Mutating a nanobody against an Egibacter rhizosphaerae acyltransferase

The starting design is a nanobody (VHH) of 118 residues, and it has no well-defined seat on its target, an acyltransferase from Egibacter rhizosphaerae. Every structure and outcome described here is computed, and none comes from a binding measurement.

Target sequence: MDRSARIDRGFRVRPLGMRAGGPRIHLEEGVIVGRFALFQGRGTIRFGPYSRCRANCLFDAGESISVGAYTGIADYVSVRDTDHRFERTDQLIRDQGVVTSPVEIGRDVWIGHGATILKGVTIGNGAVVAAGAVVIEDVPELGIVGGVPAKVIGYRGEGTAG

Starting nanobody: QVQLQESGGGLVQAGGSLRLSCAASGYTFGIVIMGWYRQAPGKEREFVAAITKGGKPRYADSVKGRFTISRDNAKNTVYLQMNSLKPEDTAVYYCAALDRRRDFEMYWGQGTQVTVSS

Predicted complex (target, then binder):
């Protein structure tokens, strides 16, 4: 962790497994992690330079979650690279294990309040994720997505200044 | 809050035309994109068209050349002119608006039915 990185109060790391520390966490220059953030899982969570998340965000990495430089993540955003298996009906869901697929969030992205980012998603550089969106597929560079499930509704630089 | 009201849906024969309207009301100063999504029975909601406050349109490939989106910023109203309609255009059409001042919140209308008969 770079010494210029800041972690606000209420930050929690949840270790998993008998010997486990929590996730491997890499916070580069100028990163800010907001209040009550929860980082969990056994994978890697990386924040690039000058990226930040606001309060009450969840990062659950079974494999890896990366956040590019200058990316802003608003309050109550959930990012997960894992899902539970559930296809067997003769076993409890909690006993069927998980599937992981890395999440990659690019540089200069904005992720709006309460959005959810699911496993295997790549969010291209400069994208905007509208508040409350549930992102289940990749977001193109400079794309603006919204809705549940999130769909592209525009691109930055196409008369979207306001 | 922003409220969206669609109108102009209905039943039309294949090859025909319809014009949808969506008026935004309430605290609309932060709206930077308005547009349309549609959802056919048993399918996911899909993007149709959007237009920025500056007038730049964007279309899904399936409607390019047939649909035209336009906007009256003074009235906070977006229009979708739908020409050369096909049965596969049958869906509920939802107006959407993106508000940058509310952390890029997306607002949705209640939807208007478009039915294209063969």
């Amino acid at each position: 962790m770079d010494r210029s990185a800041r972690i606000d109060r209420g930050f929690r790391v949840r270790p998993l497994g008998m010997r486990a520390g929590g996730p491997r966490i890499h916070l580069e220059e100028g990163v800010i992690v907001g209040r009550f953030a929860l980082f969990q899982g056994r994978g890697t969570i990386r924040f690039g330079p000058y990226s930040r998340c606001r309060a009450n965000c969840l990062f659950d990495a079974g494999e890896s979650i990366s956040v590019g430089a200058y990316t802003g993540i608003a309050d109550y955003v959930s990012v997960r690279d894992t899902d539970h298996r559930f296809e067997r009906t003769d076993q409890l869901i909690r006993d069927q294990g998980v599937v992981t697929s890395p999440v990659e969030i690019g540089r200069d992205v904005w992720i709006g309040h309460g959005a959810t980012i699911l496993k295997g998603v790549t969010i291209g550089n400069g994208a905007v994720v509208a508040a409350g969106a549930v992102v289940i597929e990749d977001v193109p560079e400079l794309g603006i997505v919204g809705g549940v499930p999130a769909k592209v509704i525009g691109y930055r630089g196409e008369g979207t200044a306001g | 809050q922003v409220q969206l009201q669609e109108s102009g849906g209905g039943l039309v024969q294949a090859g025909g035309s319809l014009r949808l309207s969506c008026a935004a009301s309430g605290y609309t100063f932060g709206i930077v994109i308005m547009g349309w999504y549609r959802q056919a029975p048993g399918k996911e909601r899909e993007f149709v068209a959007a237009i920025t406050k500056g007038g730049k349109p964007r279309y899904a490939d399936s409607v390019k050349g047939r649909f035209t989106i336009s906007r009256d910023n003074a009235k906070n109203t977006v229009y979708l002119q739908m020409n050369s309609l096909k049965p596969e255009d049958t869906a509920v059409y939802y107006c959407a608006a993106l508000d940058r001042r509310r952390d890029f919140e997306m607002y949705w209308g209640q939807g208007t039915q478009v039915t294209v008969s063969s």

Residues are numbered sequentially along each chain, without an antibody numbering scheme. All mutations are in the binder, and each candidate is made from the best design so far and compared with it.

1. V32P in CDR1 and D103T in CDR3 are together predicted to be damaging. Proline restricts the backbone and removes an amide hydrogen, while threonine replaces a negative charge with a neutral, branched side chain. Neither this candidate nor the starting design can be placed reliably on the target, so contacts cannot explain the loss. The starting design is kept.

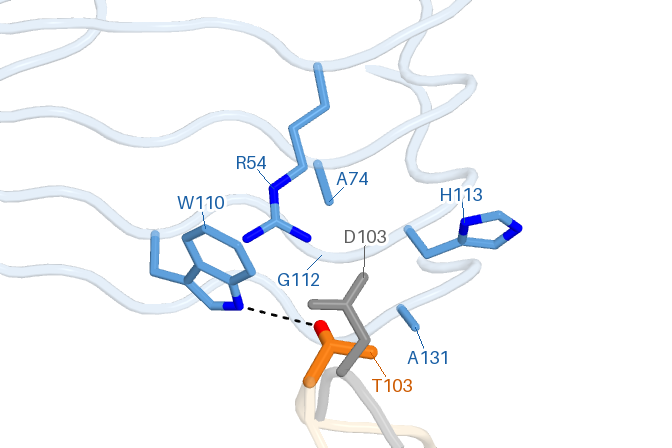
D103T near target Arg54, Trp110 and His113, with the old side chain in gray, the new one in orange and target residues in blue. Throughout, dashed lines are the polar contacts of just the one model drawn; the text counts only contacts that most of the models share.

2. With L98R and R100K, both in CDR3, predicted affinity falls. The first puts a long, charged side chain in place of a hydrophobic one, and the second exchanges one positive group for another. L98R is the larger chemical change, but the docking remains uncertain and the two effects cannot be separated. Neither is carried forward.

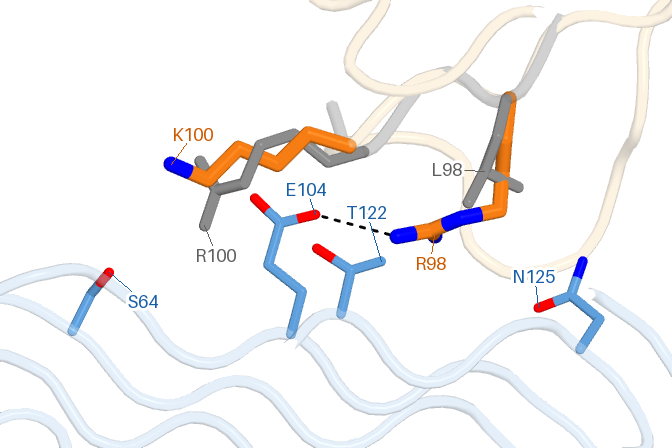
L98R and R100K with target Ser64, Glu104, Thr122 and Asn125, the old binder superposed on the candidate's pose.

3. L98M is made alone, and predicted affinity decreases. Methionine keeps this CDR3 position hydrophobic but is unbranched and more flexible than leucine. That suggests shape matters here, although there is no dependable interface in which to check the idea. The starting design remains the best so far.

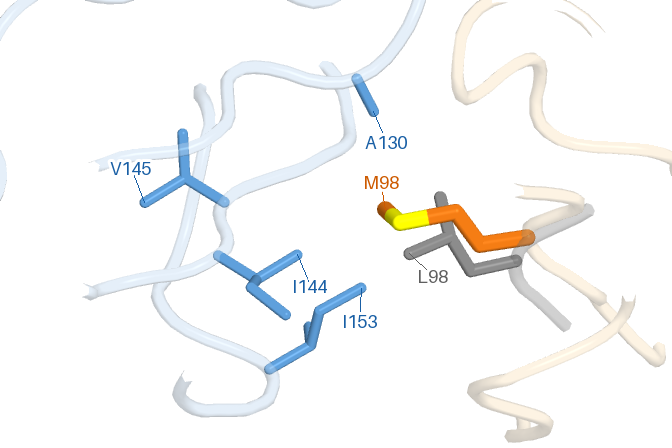
L98M beside target Ala130, Ile144, Val145 and Ile153.

4. R58Q in CDR2 and D103E in CDR3 are predicted to be advantageous as a pair. The nanobody now takes up a defined position. Its Gln58 rests against target Ile153, on a strand, while its Glu103 forms a salt bridge with target Arg54 and packs against target Trp110, both in loops. Glutamate reaches one methylene farther than aspartate, which may bring the charges together, and a neutral glutamine may suit a hydrophobic neighbor better than arginine does. Either mutation could account for the gain, and both are carried forward.

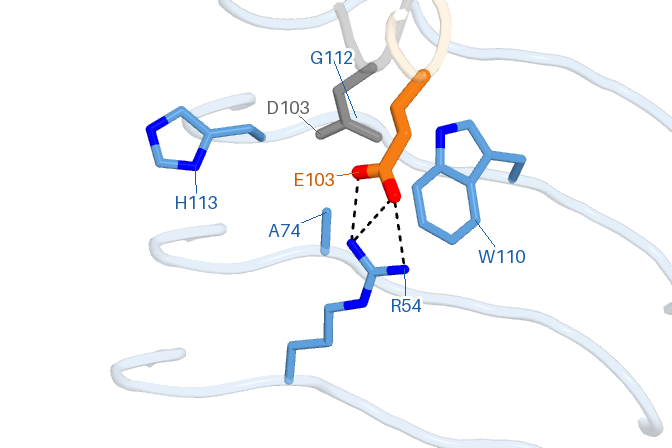
D103E with target Arg54, Ala74, Trp110, Gly112 and His113.

5. V32Y, K53R and R100A change one residue in each CDR, and predicted affinity rises sharply. Binder Val32 touches only target Thr160, whereas Tyr32 lies against target Ile144, Glu158 and Gly159 and hydrogen-bonds to the backbone of Tyr155, Gly157, Glu158 and Gly159. Binder Lys53 has a backbone-to-backbone hydrogen bond with target Gly159; Arg53 also bonds to that backbone and packs against the residue. Binder Arg100 bonds to the backbone of target Gly162, while Ala100 makes no lasting contact.

The neighbors adjust too. Binder Ile33 leaves target Thr160, binder Thr52 shifts its packing from target Gly159 and Thr160 to Glu158, and binder Gly54 gains a main-chain hydrogen bond with that same glutamate. The target's glycine-rich tail offers mostly backbone, which a tyrosine, with its flat ring and hydroxyl, plausibly suits. Still, no mutation is isolated here, and all three pass into the best design so far.

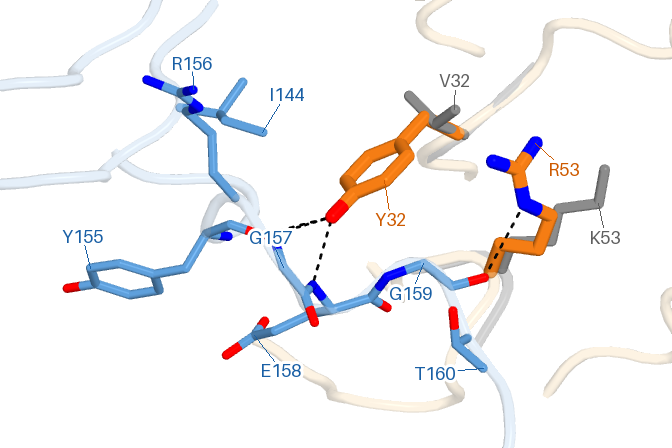
V32Y and K53R with target Ile144 and the stretch from Tyr155 to Thr160.

6. Y32F, K56A and F104P, spread across the three CDRs, are predicted to be severely damaging. Phenylalanine lacks the hydroxyl that binder Tyr32 offers the target's tail, and alanine cuts back binder Lys56, which leans on target Glu158. Binder Phe104 packs against target Trp110 and Val128 and pairs its backbone with that of Ala131; proline has neither an aromatic ring nor an amide hydrogen. Any of these changes could be why the candidate no longer docks convincingly, and it is dropped.

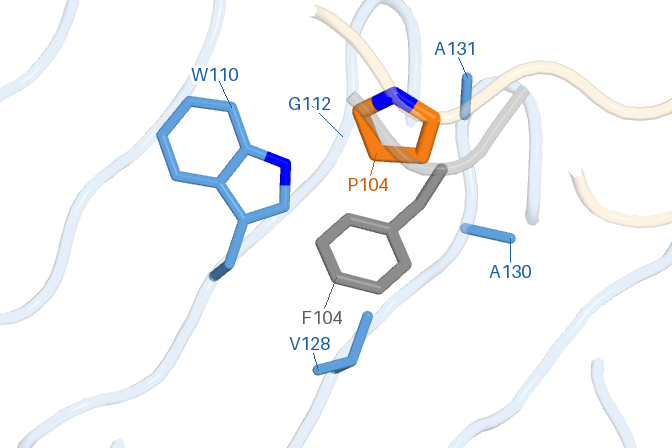
F104P superposed on the earlier pose, with target Trp110, Val128, Ala130 and Ala131.

7. With Y32G and I33K in CDR1 and G55E in CDR2, predicted affinity falls steeply. Glycine removes the whole side chain of binder Tyr32. Lysine brings a charge to where binder Ile33 meets the hydrophobic target residues Ile144 and Ile153. Binder Gly55 only grazes target Glu158, but a glutamate there might be repelled by it. No clear binding mode survives to distinguish these explanations, and candidate 5 stays the best design so far.

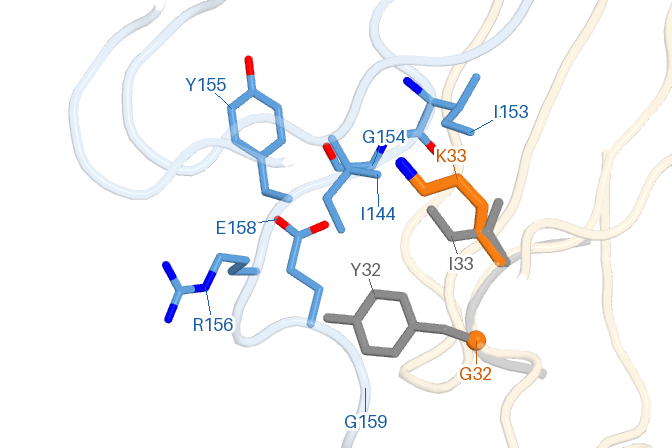
Y32G and I33K overlaid on the earlier pose, with target Ile144, Ile153, Tyr155 and Glu158.

8. Y32K in CDR1 comes with G54H and K56Y in CDR2, and predicted affinity decreases greatly. All three original residues contact target Glu158, binder Gly54 doing so through its backbone. A flexible lysine is probably a poor substitute for the ring of Tyr32, and two new rings in CDR2 may crowd the target's tail. The candidate's placement is too uncertain to show new contacts, and its mutations are discarded.

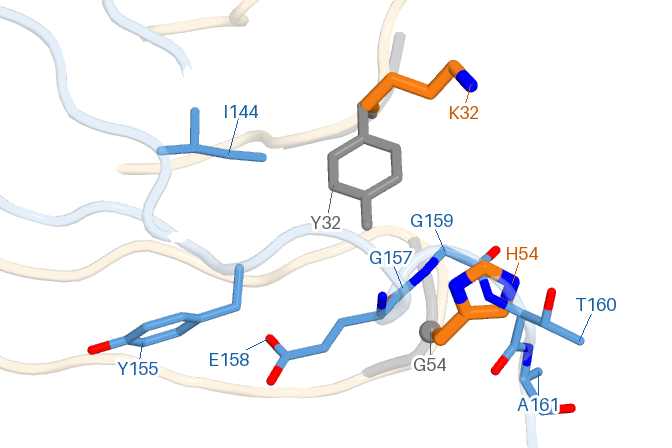
Y32K and G54H in the frame of the earlier pose, with target Ile144, Tyr155 and Gly157 through Ala161.

9. R53H and G55K in CDR2, combined with E103I in CDR3, are predicted to be strongly damaging. Isoleucine cannot form the salt bridge that binder Glu103 makes with target Arg54. The other mutations alter binder Arg53, which holds target Gly159, and binder Gly55, at the edge of target Glu158. Losing the charge pair is a plausible cause, but the candidate has no settled orientation and CDR2 may contribute as much. None of the three is kept.

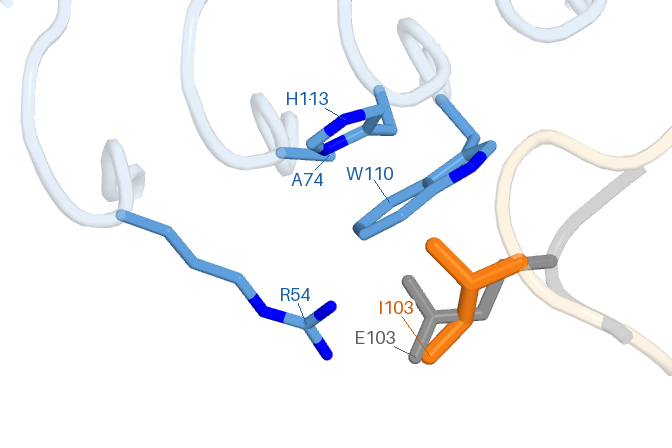
E103I superposed on the earlier pose, with target Arg54, Ala74, Trp110 and His113.

10. L98G removes a single CDR3 side chain, and predicted affinity falls a long way. Binder Leu98 only brushes target Ala130, Ile144 and Ile153, yet without it the complex becomes ill-defined. Such light contacts hardly explain so large an effect. The leucine may support the conformation of CDR3, which glycine would loosen. Leu98 stays.

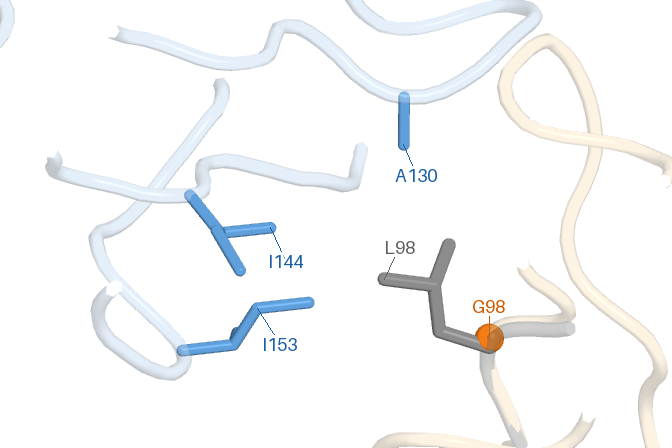
L98G overlaid on the earlier pose, with target Ala130, Ile144 and Ile153.

11. With T52S in CDR2 and F104Y in CDR3, predicted affinity decreases sharply. Binder Thr52 packs against target Glu158 and hydrogen-bonds to its backbone; serine keeps the hydroxyl but gives up the methyl group. Tyrosine adds a hydroxyl to the binder ring that sits against target Trp110 and Val128, where a polar group may be hard to accommodate. Both mutations look conservative, but together they leave no trustworthy docking, and both are set aside.

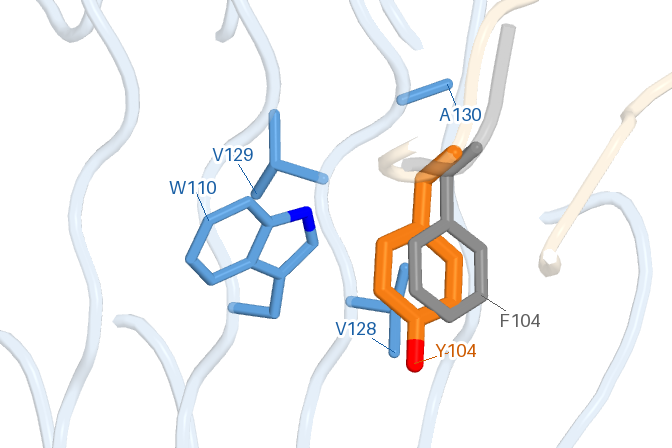
F104Y beside target Trp110, Val128, Val129 and Ala130.

12. Y32R in CDR1 and T52N in CDR2 are predicted to be highly damaging. Binder Tyr32 and Thr52 both combine packing with hydrogen bonds to the backbone around target Glu158. Arginine and asparagine can also donate hydrogen bonds, yet the candidate finds no definite position, which suggests that the tail needs a particular shape as well as polar partners. Candidate 5 is retained.

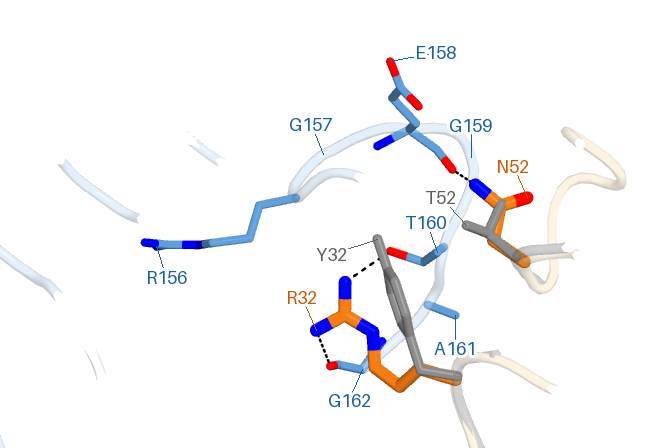
Y32R and T52N with the target segment from Arg156 to Gly162.

13. L98I is the only mutation, and predicted affinity falls heavily. Isoleucine matches leucine in size and hydrophobicity but branches closer to the backbone. The glancing contacts of binder Leu98 with target Ala130, Ile144 and Ile153 do not explain why the docking becomes unreliable. Since methionine and glycine also fare worse, leucine's exact shape probably matters, and it is kept.

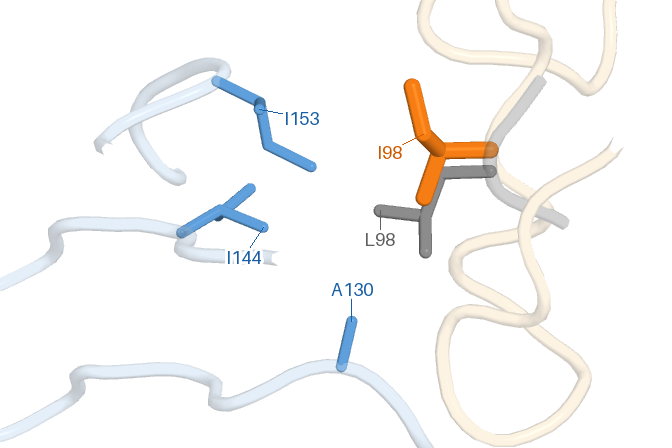
L98I beside target Ala130, Ile144 and Ile153.

14. I33L, the reverse exchange in CDR1, is predicted to be very damaging. Binder Ile33 sits against Ile144 and Ile153 on the target's strands, while the leucine version cannot be placed with confidence. Hydrophobicity is essentially unchanged, so the likely difference is geometric: branching at the beta carbon may fit this surface or steady the binder's own backbone. Ile33 stays.

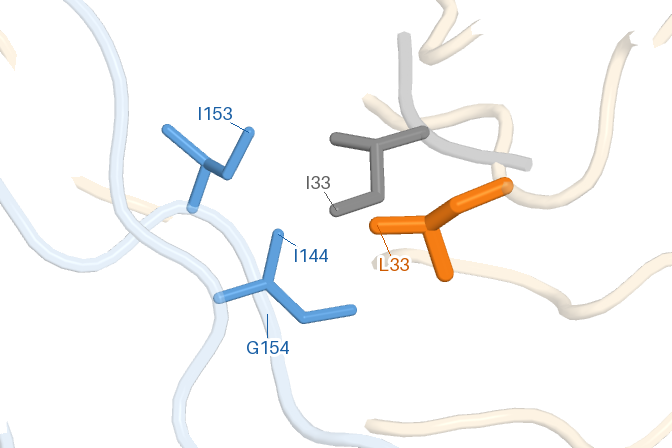
I33L beside target Ile144, Ile153 and Gly154.

15. With G54S in CDR2, predicted affinity decreases greatly. Binder Gly54 shares a main-chain hydrogen bond with target Glu158, and with serine no clear interface remains. Glycine allows close approach and backbone angles that other residues disfavor, so even a small side chain may disturb this loop. That would also fit the histidine in candidate 8. The glycine is kept.

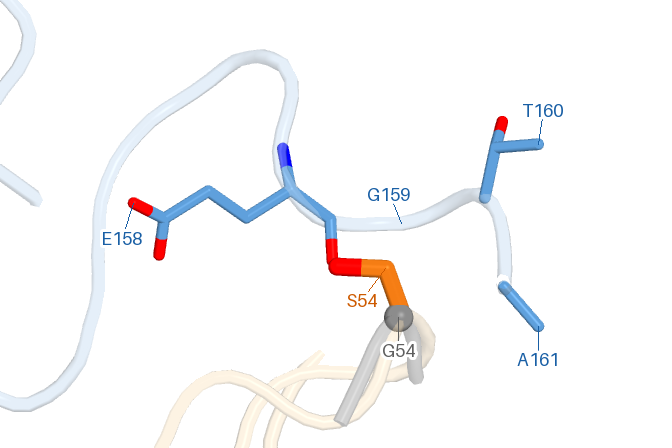
G54S superposed on the earlier pose, with target Glu158 through Ala161.

16. With F29S in CDR1, predicted affinity increases. Neither phenylalanine nor serine makes a persistent contact with the target, so direct contacts do not explain the gain. Replacing a bulky ring with a small polar group may change how CDR1 presents the nearby Tyr32 and Ile33, though that is only an inference. The mutation is carried forward.

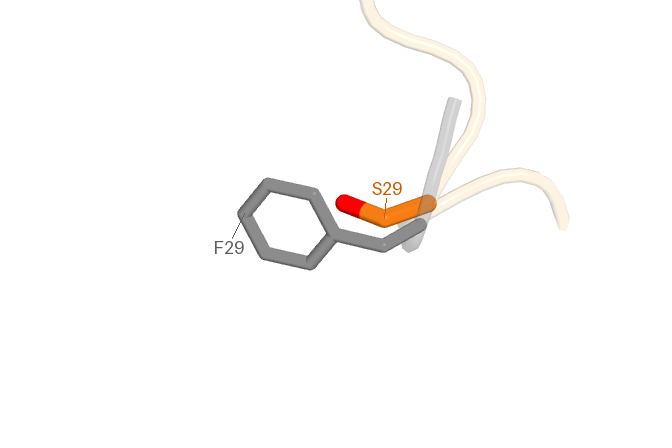
F29S, with no target residue near enough to be drawn.

The best design overall is candidate 16, which carries F29S, V32Y, K53R, R58Q, R100A and D103E. Its predicted affinity is far above that of the starting design, and its interface is modelled with moderate confidence.

Final nanobody: QVQLQESGGGLVQAGGSLRLSCAASGYTSGIYIMGWYRQAPGKEREFVAAITRGGKPQYADSVKGRFTISRDNAKNTVYLQMNSLKPEDTAVYYCAALDARREFEMYWGQGTQVTVSS

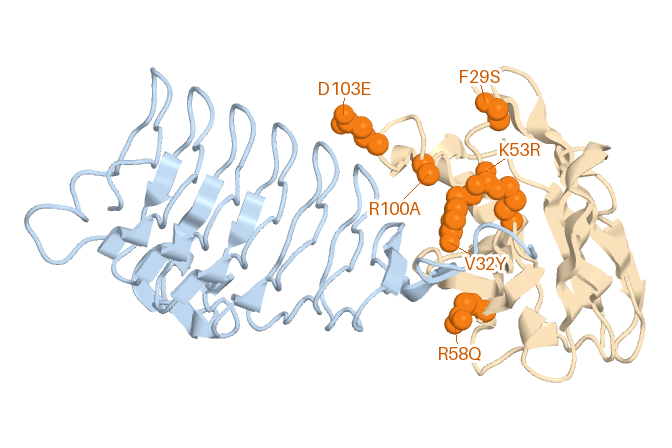
The whole final complex, with the target in pale blue, the binder in pale orange and the side chains that differ from the start as orange spheres.

The predictions favor a binder that engages three parts of this target. Along the tail, around target Glu158 and Gly159, they favor close packing combined with hydrogen bonds to the backbone. The binder supplies these through a hydroxyl-bearing ring at Tyr32, a small polar Thr52, Arg53 and a glycine at 54, with Lys56 packing alongside.

On the strands, the preference is for closely fitted, mostly hydrophobic contact. Binder Ile33 covers target Ile144 and Ile153, and binder Phe47, Ala50 and Gln58 gather around the latter. In the binder's framework, Phe47 also meets target Lys151, and Tyr37 bonds to the backbone of target Gly146.

At the loops facing CDR3, the favored binder offers the acidic Glu103 to target Arg54, the nonpolar ring of Phe104 to target Trp110 and Val128, and the hydrophobic Leu98 and Met106 to target Ala130. Away from the contacts, serine is preferred to phenylalanine at binder position 29.

The clearest things to avoid in the binder, each shown by single mutations, are adding a side chain at 54, exchanging Ile33 for its isomer and replacing Leu98. Changes to Tyr32, Thr52, Glu103 and Phe104 are also disfavored, though they are tested only in combination. At this predicted interface, chemical similarity is a poor guide to whether a mutation is tolerated.